# Fitting a nanobody to a DUF4183 domain

The surface this nanobody covers is a largely hydrophobic stretch of strands and adjoining loops on a DUF4183 domain-containing protein from Priestia. All structures here are modeled, so every effect on binding is a prediction rather than a measurement.

Target sequence: MATTSLLYVTSSDGEKLEYTDSDASPNSETNEILSPSEVSYINLFINGMIQPQSNYTVEKGKLVLNEPLEETTPIVLQFIIIN

Starting nanobody: EVQLAESGGGLVEPGGSLRLSCAASGRHSRVFGFGWGRQAPGKQRELVATIIGEHLTFYVDSVKGRFTISRDNAKNTVYLQMNSLKPEDTAVYYCNALVLISLGTTEESWGQGTQVTVSS

Residues are numbered sequentially along each chain, without an antibody numbering scheme. Each candidate carries mutations in the binder and is compared with the template, the best design so far. The first template is the starting nanobody.

## The binding loops over the strands

Problem: What happens with F to K at position 32, I to T at 52 and F to Y at 58?

Solution: The candidate ranks far worse, and no reliable complex emerges. In the template, F32 in CDR1 touches target I80. In CDR2, I52 meets target L7 and F45, while F58 covers target N47, G48, P74 and V76. Each mutation adds polarity against mostly nonpolar partners, a plausible shared cause.

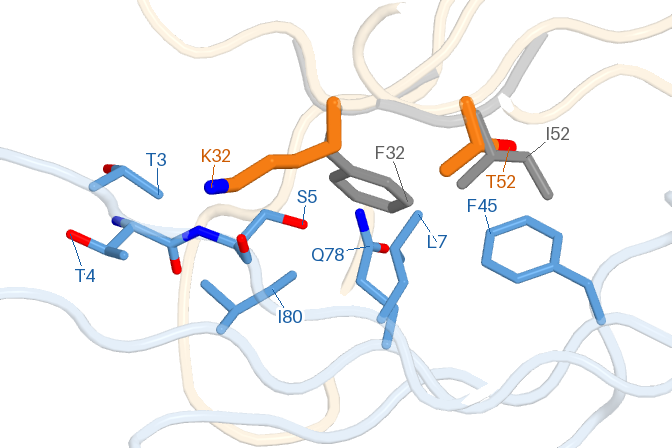
F to K at 32 and I to T at 52, overlaid on the template's pose near target L7, F45 and I80, with old side chains gray, new ones orange and target residues blue. Here and below, any dashes link polar atoms that lie close in one sampled model; the text follows the consensus of the predictions, so the two can differ.

Problem: How does the binder fare with T to L at position 50, I to M at 52 and L to Y at 100?

Solution: Predicted binding is greatly reduced, and the pose is uncertain. The template's T50 only grazes target G48, I52 sits on target L7 and F45, and L100 in CDR3 rests on target I82. The replacements are largely hydrophobic, so shape may be the trouble, though no single mutation can be blamed.

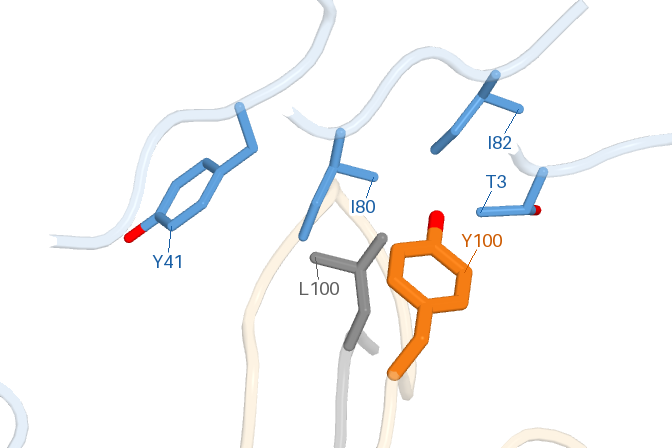
L to Y at 100, near target Y41, I80 and I82.

Problem: What follows from F to L at position 32, I to T at 52 and H to Q at 55?

Solution: This candidate ranks far worse and cannot be placed with confidence. The template's H55 has no lasting contact, whereas F32 and I52 cover hydrophobic target residues. All the candidates so far replace I52, which casts suspicion on that change without isolating it.

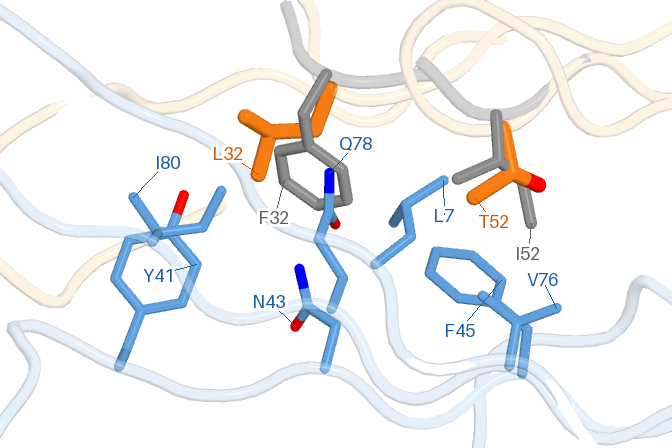
F to L at 32 and I to T at 52, near target L7, F45 and I80.

## CDR3, CDR2 and the edges of the patch

Problem: In CDR3, what comes of L to I at position 103, G to H at 104 and T to E at 106?

Solution: Predicted binding is improved, and this becomes the template. I103 reaches target I82, where leucine had no stable contact. Position 104, which only brushed target Y41, now packs against target S40 and hydrogen-bonds to its backbone. E106 keeps threonine's contact with target Y41 and trades target I50 for a hydrogen bond to target N43. Polar groups seem to suit this edge, though the mutations share the credit.

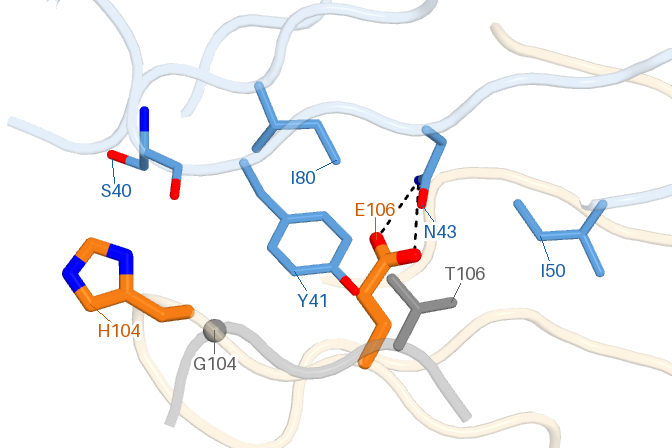
T to E at 106 and G to H at 104, near target S40, Y41 and N43.

Problem: What does F to Y at position 58 do alone?

Solution: It ranks worse. Phenylalanine covers target N47, G48, P74 and V76, but tyrosine keeps only P74. The binder shifts, losing the hydrogen bonds from its H104 and E106. The added hydroxyl may be hard to accommodate here.

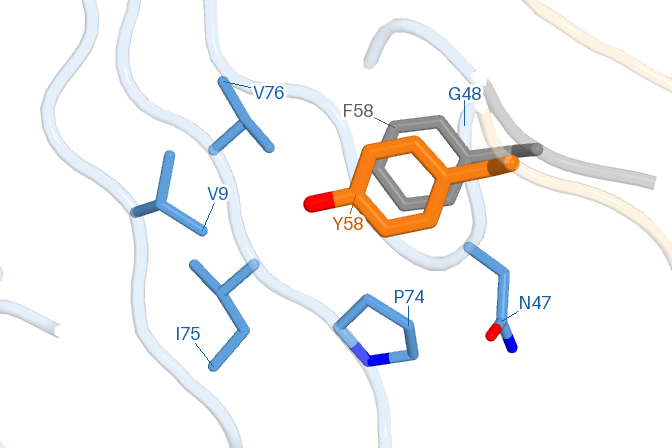
F to Y at 58, near target N47, G48, P74 and V76.

Problem: And L to P at position 56, also in CDR2?

Solution: Predicted binding is sharply reduced, with no dependable pose. L56 lies against target L7 and V76. Proline has less reach and restricts the backbone, so it probably disturbs the packing, the loop's shape or both.

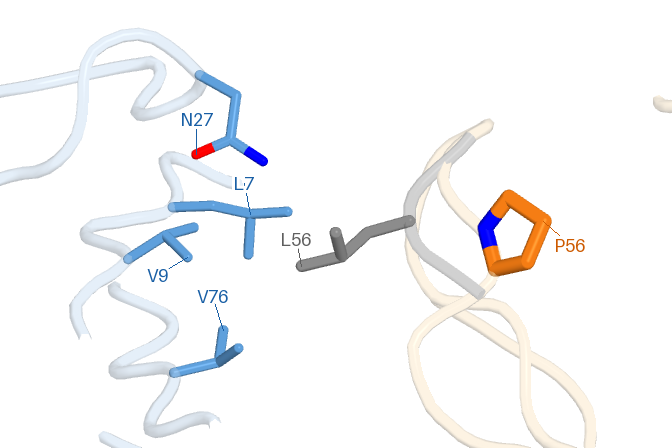
L to P at 56, overlaid on the template's pose near target L7 and V76.

Problem: How does L to Y at position 100 perform by itself?

Solution: The candidate ranks worse. Tyrosine keeps leucine's contact with target I82 and adds target Y41. However, binder I103 leaves target I82, and the hydrogen bonds to target S40 and N43 disappear. The larger ring appears to gain its contact at the expense of the rest of CDR3.

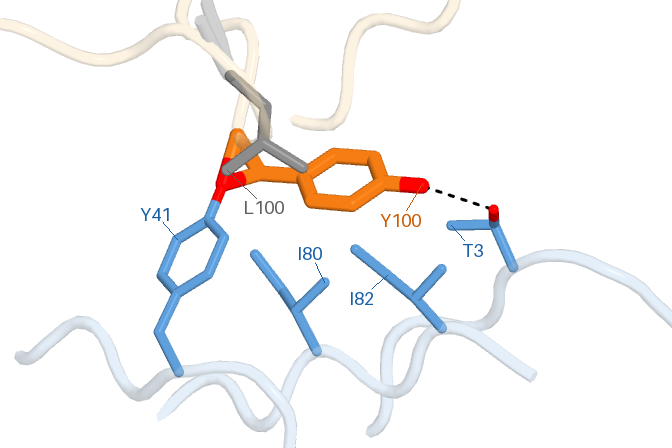
L to Y at 100, near target Y41 and I82.

## CDR1 and the neighboring loops

Problem: What is the effect of F to L at position 32 alone?

Solution: It ranks better and is carried forward. Leucine gives up the ring's contacts with target T3 and S5 but keeps the packing on target I80 and the backbone hydrogen bond to target Q78. Binder T50 also settles against target G48. A smaller hydrophobic side chain may let the surfaces fit more closely. The earlier candidate containing L32 therefore probably suffered from its other mutations.

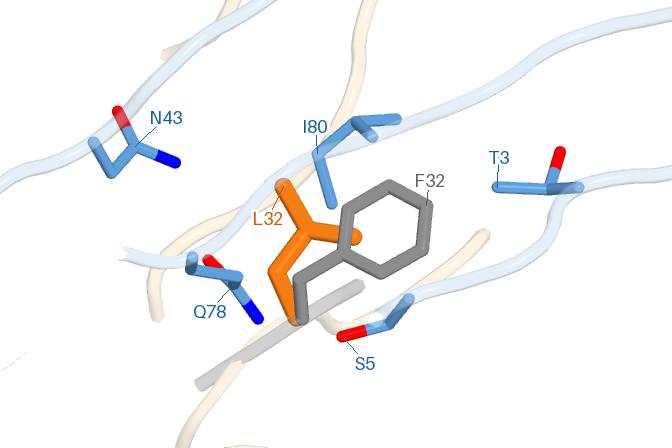
F to L at 32, near target T3, S5, Q78 and I80.

Problem: What about G to A at position 33 with T to G at 105?

Solution: Predicted binding is improved, and both mutations join the template. Neither position held a stable contact before. Now A33 puts its methyl group against target F45, and the backbone of G105 hydrogen-bonds to target Y41, perhaps helped by glycine's flexibility. Binder T50 gains a hydrogen bond to the backbone of target G48, and binder L100 reaches target Y41, while binder L98 leaves target I50. The two mutations' contributions cannot be separated.

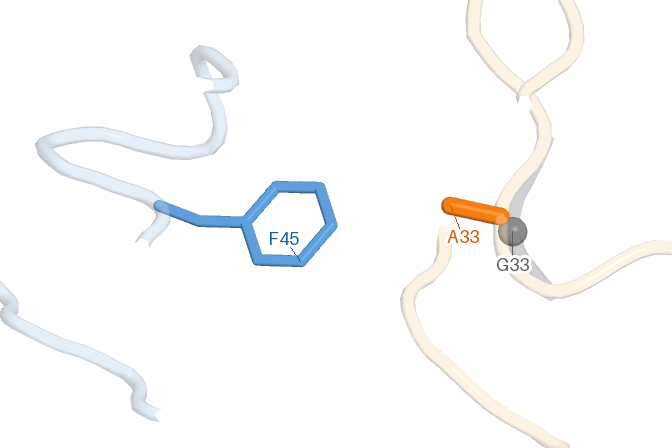
G to A at 33, beside target F45.

Problem: Where does F to Y at position 58 with L to E at 98 lead?

Solution: The pair ranks worse. Y58 keeps target G48 and picks up N47, but loses P74 and V76. E98 packs against target I50, which leucine only skimmed, and framework residue L47 gains target G48. These gains apparently do not offset the lost hydrophobic packing, or the possible cost of a charge beside isoleucine.

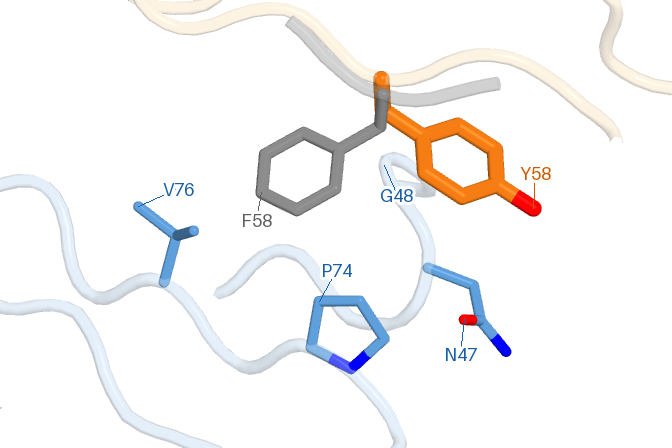
F to Y at 58, near target N47, G48, P74 and V76.

Problem: What results from L to E at position 32 with V to A at 99?

Solution: Predicted binding is greatly reduced. E32 retains leucine's contacts with target Q78 and I80, position 99 stays off the target, and binder L98 regains target I50. The contacts do not explain the drop. A carboxylate beside target I80 may be costly, or alanine may support CDR3 less well.

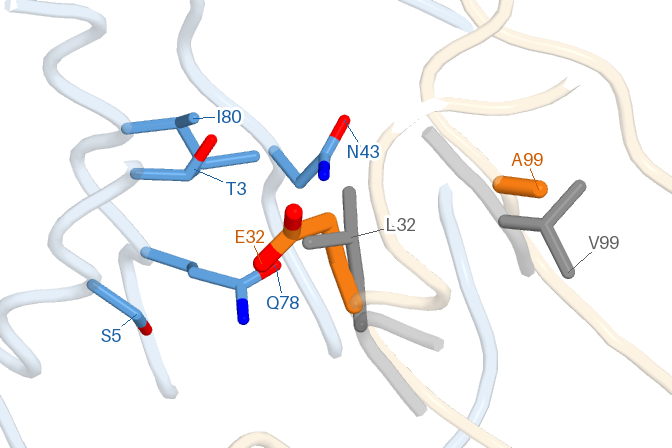
L to E at 32 and V to A at 99, with target Q78 and I80.

Problem: Within CDR1, what happens with S to L at position 29, V to I at 31 and L to E at 32?

Solution: This candidate ranks far worse. Positions 29 and 31 make no lasting contact before or after, and E32 still meets target Q78 and I80. Binder R30 loses its hydrogen bond to the backbone of target T3 and touches target M1, suggesting that the loop rearranges.

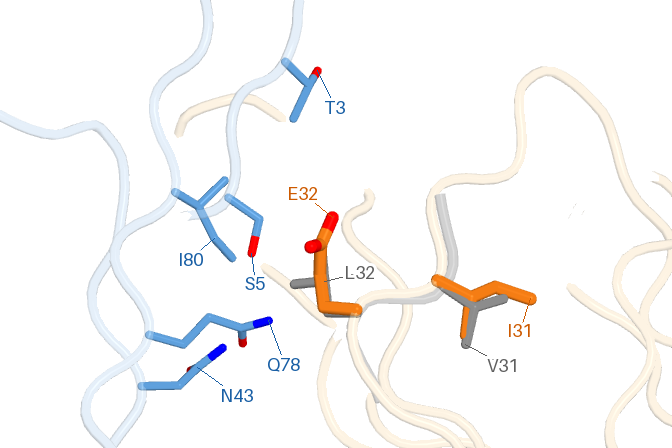
L to E at 32 and V to I at 31, with target T3, Q78 and I80.

Problem: What if only S to L at position 29 and L to E at 32 are made?

Solution: Predicted binding is reduced, though less severely. L29 stays off the target, E32 keeps leucine's partners, and binder R30 again loses its bond to target T3. The comparison suggests that I31 adds to the penalty in this setting. Every candidate with E32 ranks worse than its template, but none tests it alone.

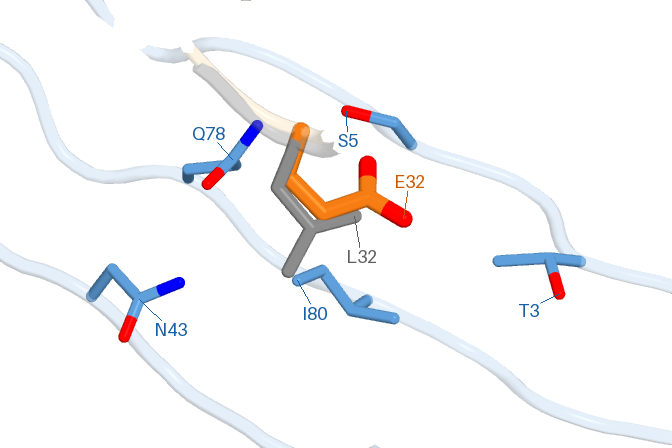
L to E at 32, near target T3, Q78 and I80.

## CDR2 and CDR3 on the central strands

Problem: How do H to Y at position 55, G to F at 105 and E to T at 106 fare together?

Solution: They rank worse. Position 55 remains out of contact. F105 loses glycine's backbone hydrogen bond to target Y41, and T106 still touches that tyrosine but no longer bonds to target N43. Binder L100 also leaves target Y41, while binder L98 gains target I50. The missing hydrogen bonds are a likely cause.

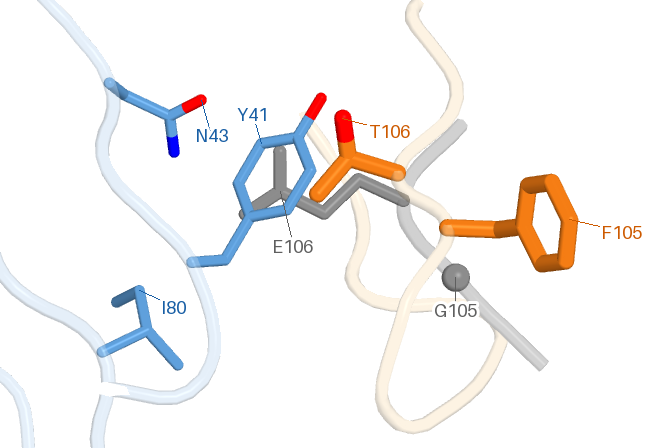
E to T at 106 and G to F at 105, near target Y41 and N43.

Problem: What comes of I to T at position 52 with L to H at 56?

Solution: The candidate ranks far worse, and its placement is unreliable. In the template, I52 and L56 both cover target L7 and V76, and I52 also meets target F45. More polar side chains probably cover this greasy cluster poorly.

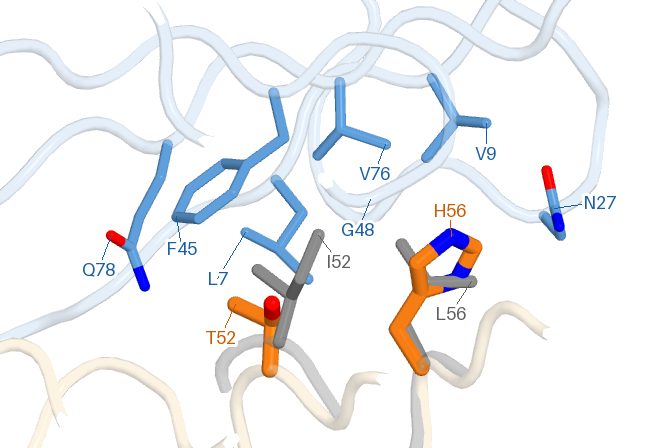
I to T at 52 and L to H at 56, overlaid on the template's pose near target L7, F45 and V76.

Problem: And I to Q at position 52 with L to Q at 56?

Solution: Predicted binding is greatly reduced, again without a trustworthy pose. Glutamine has the length to reach target L7, F45 and V76, but those side chains offer its amide no hydrogen-bond partner, which may explain the result.

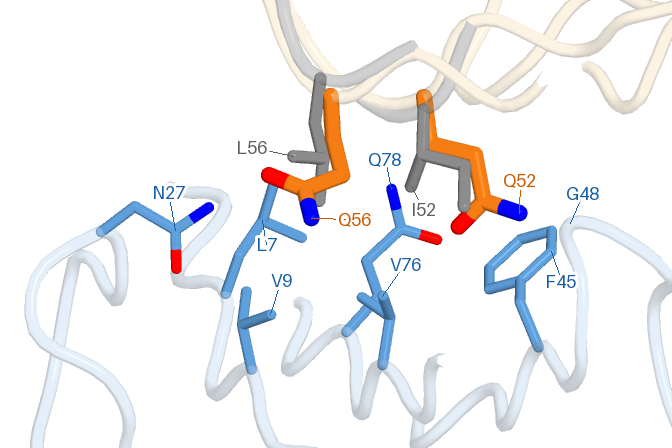
I to Q at 52 and L to Q at 56, overlaid on the template's pose near target L7, F45 and V76.

## The whole interface

The best design is the template with L32, A33, I103, H104, G105 and E106. It ranks far better than the starting nanobody, and its interface is predicted with confidence.

Final nanobody: EVQLAESGGGLVEPGGSLRLSCAASGRHSRVLAFGWGRQAPGKQRELVATIIGEHLTFYVDSVKGRFTISRDNAKNTVYLQMNSLKPEDTAVYYCNALVLISIHGEEESWGQGTQVTVSS

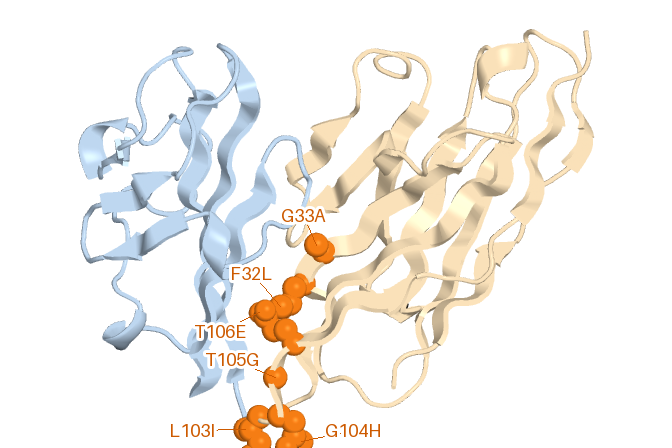
The final complex, with the target pale blue, the binder pale orange and side chains that differ from the start as orange spheres.

The predictions favor hydrophobic cover for target L7, F45, P74 and V76, supplied by binder I52, L56 and F58, with a small A33 against F45. They favor leucine over an aromatic ring at binder position 32, against target I80, and at 100, against target Y41 and I82.

Around this core, the favored design hydrogen-bonds from R30 and T50 to the backbones of target T3 and G48, from the backbones of L32 and G105 to target Q78 and Y41, and from E106 to target N43. The early contacts of binder I103 and H104 do not persist, so their role is less clear.

The predictions argue against proline at binder position 56 and tyrosine at 58 or 100. On the evidence of combined mutations, they also disfavor polar side chains at 52 and 56, charge at 32, and replacements at 105 and 106 that give up their hydrogen bonds.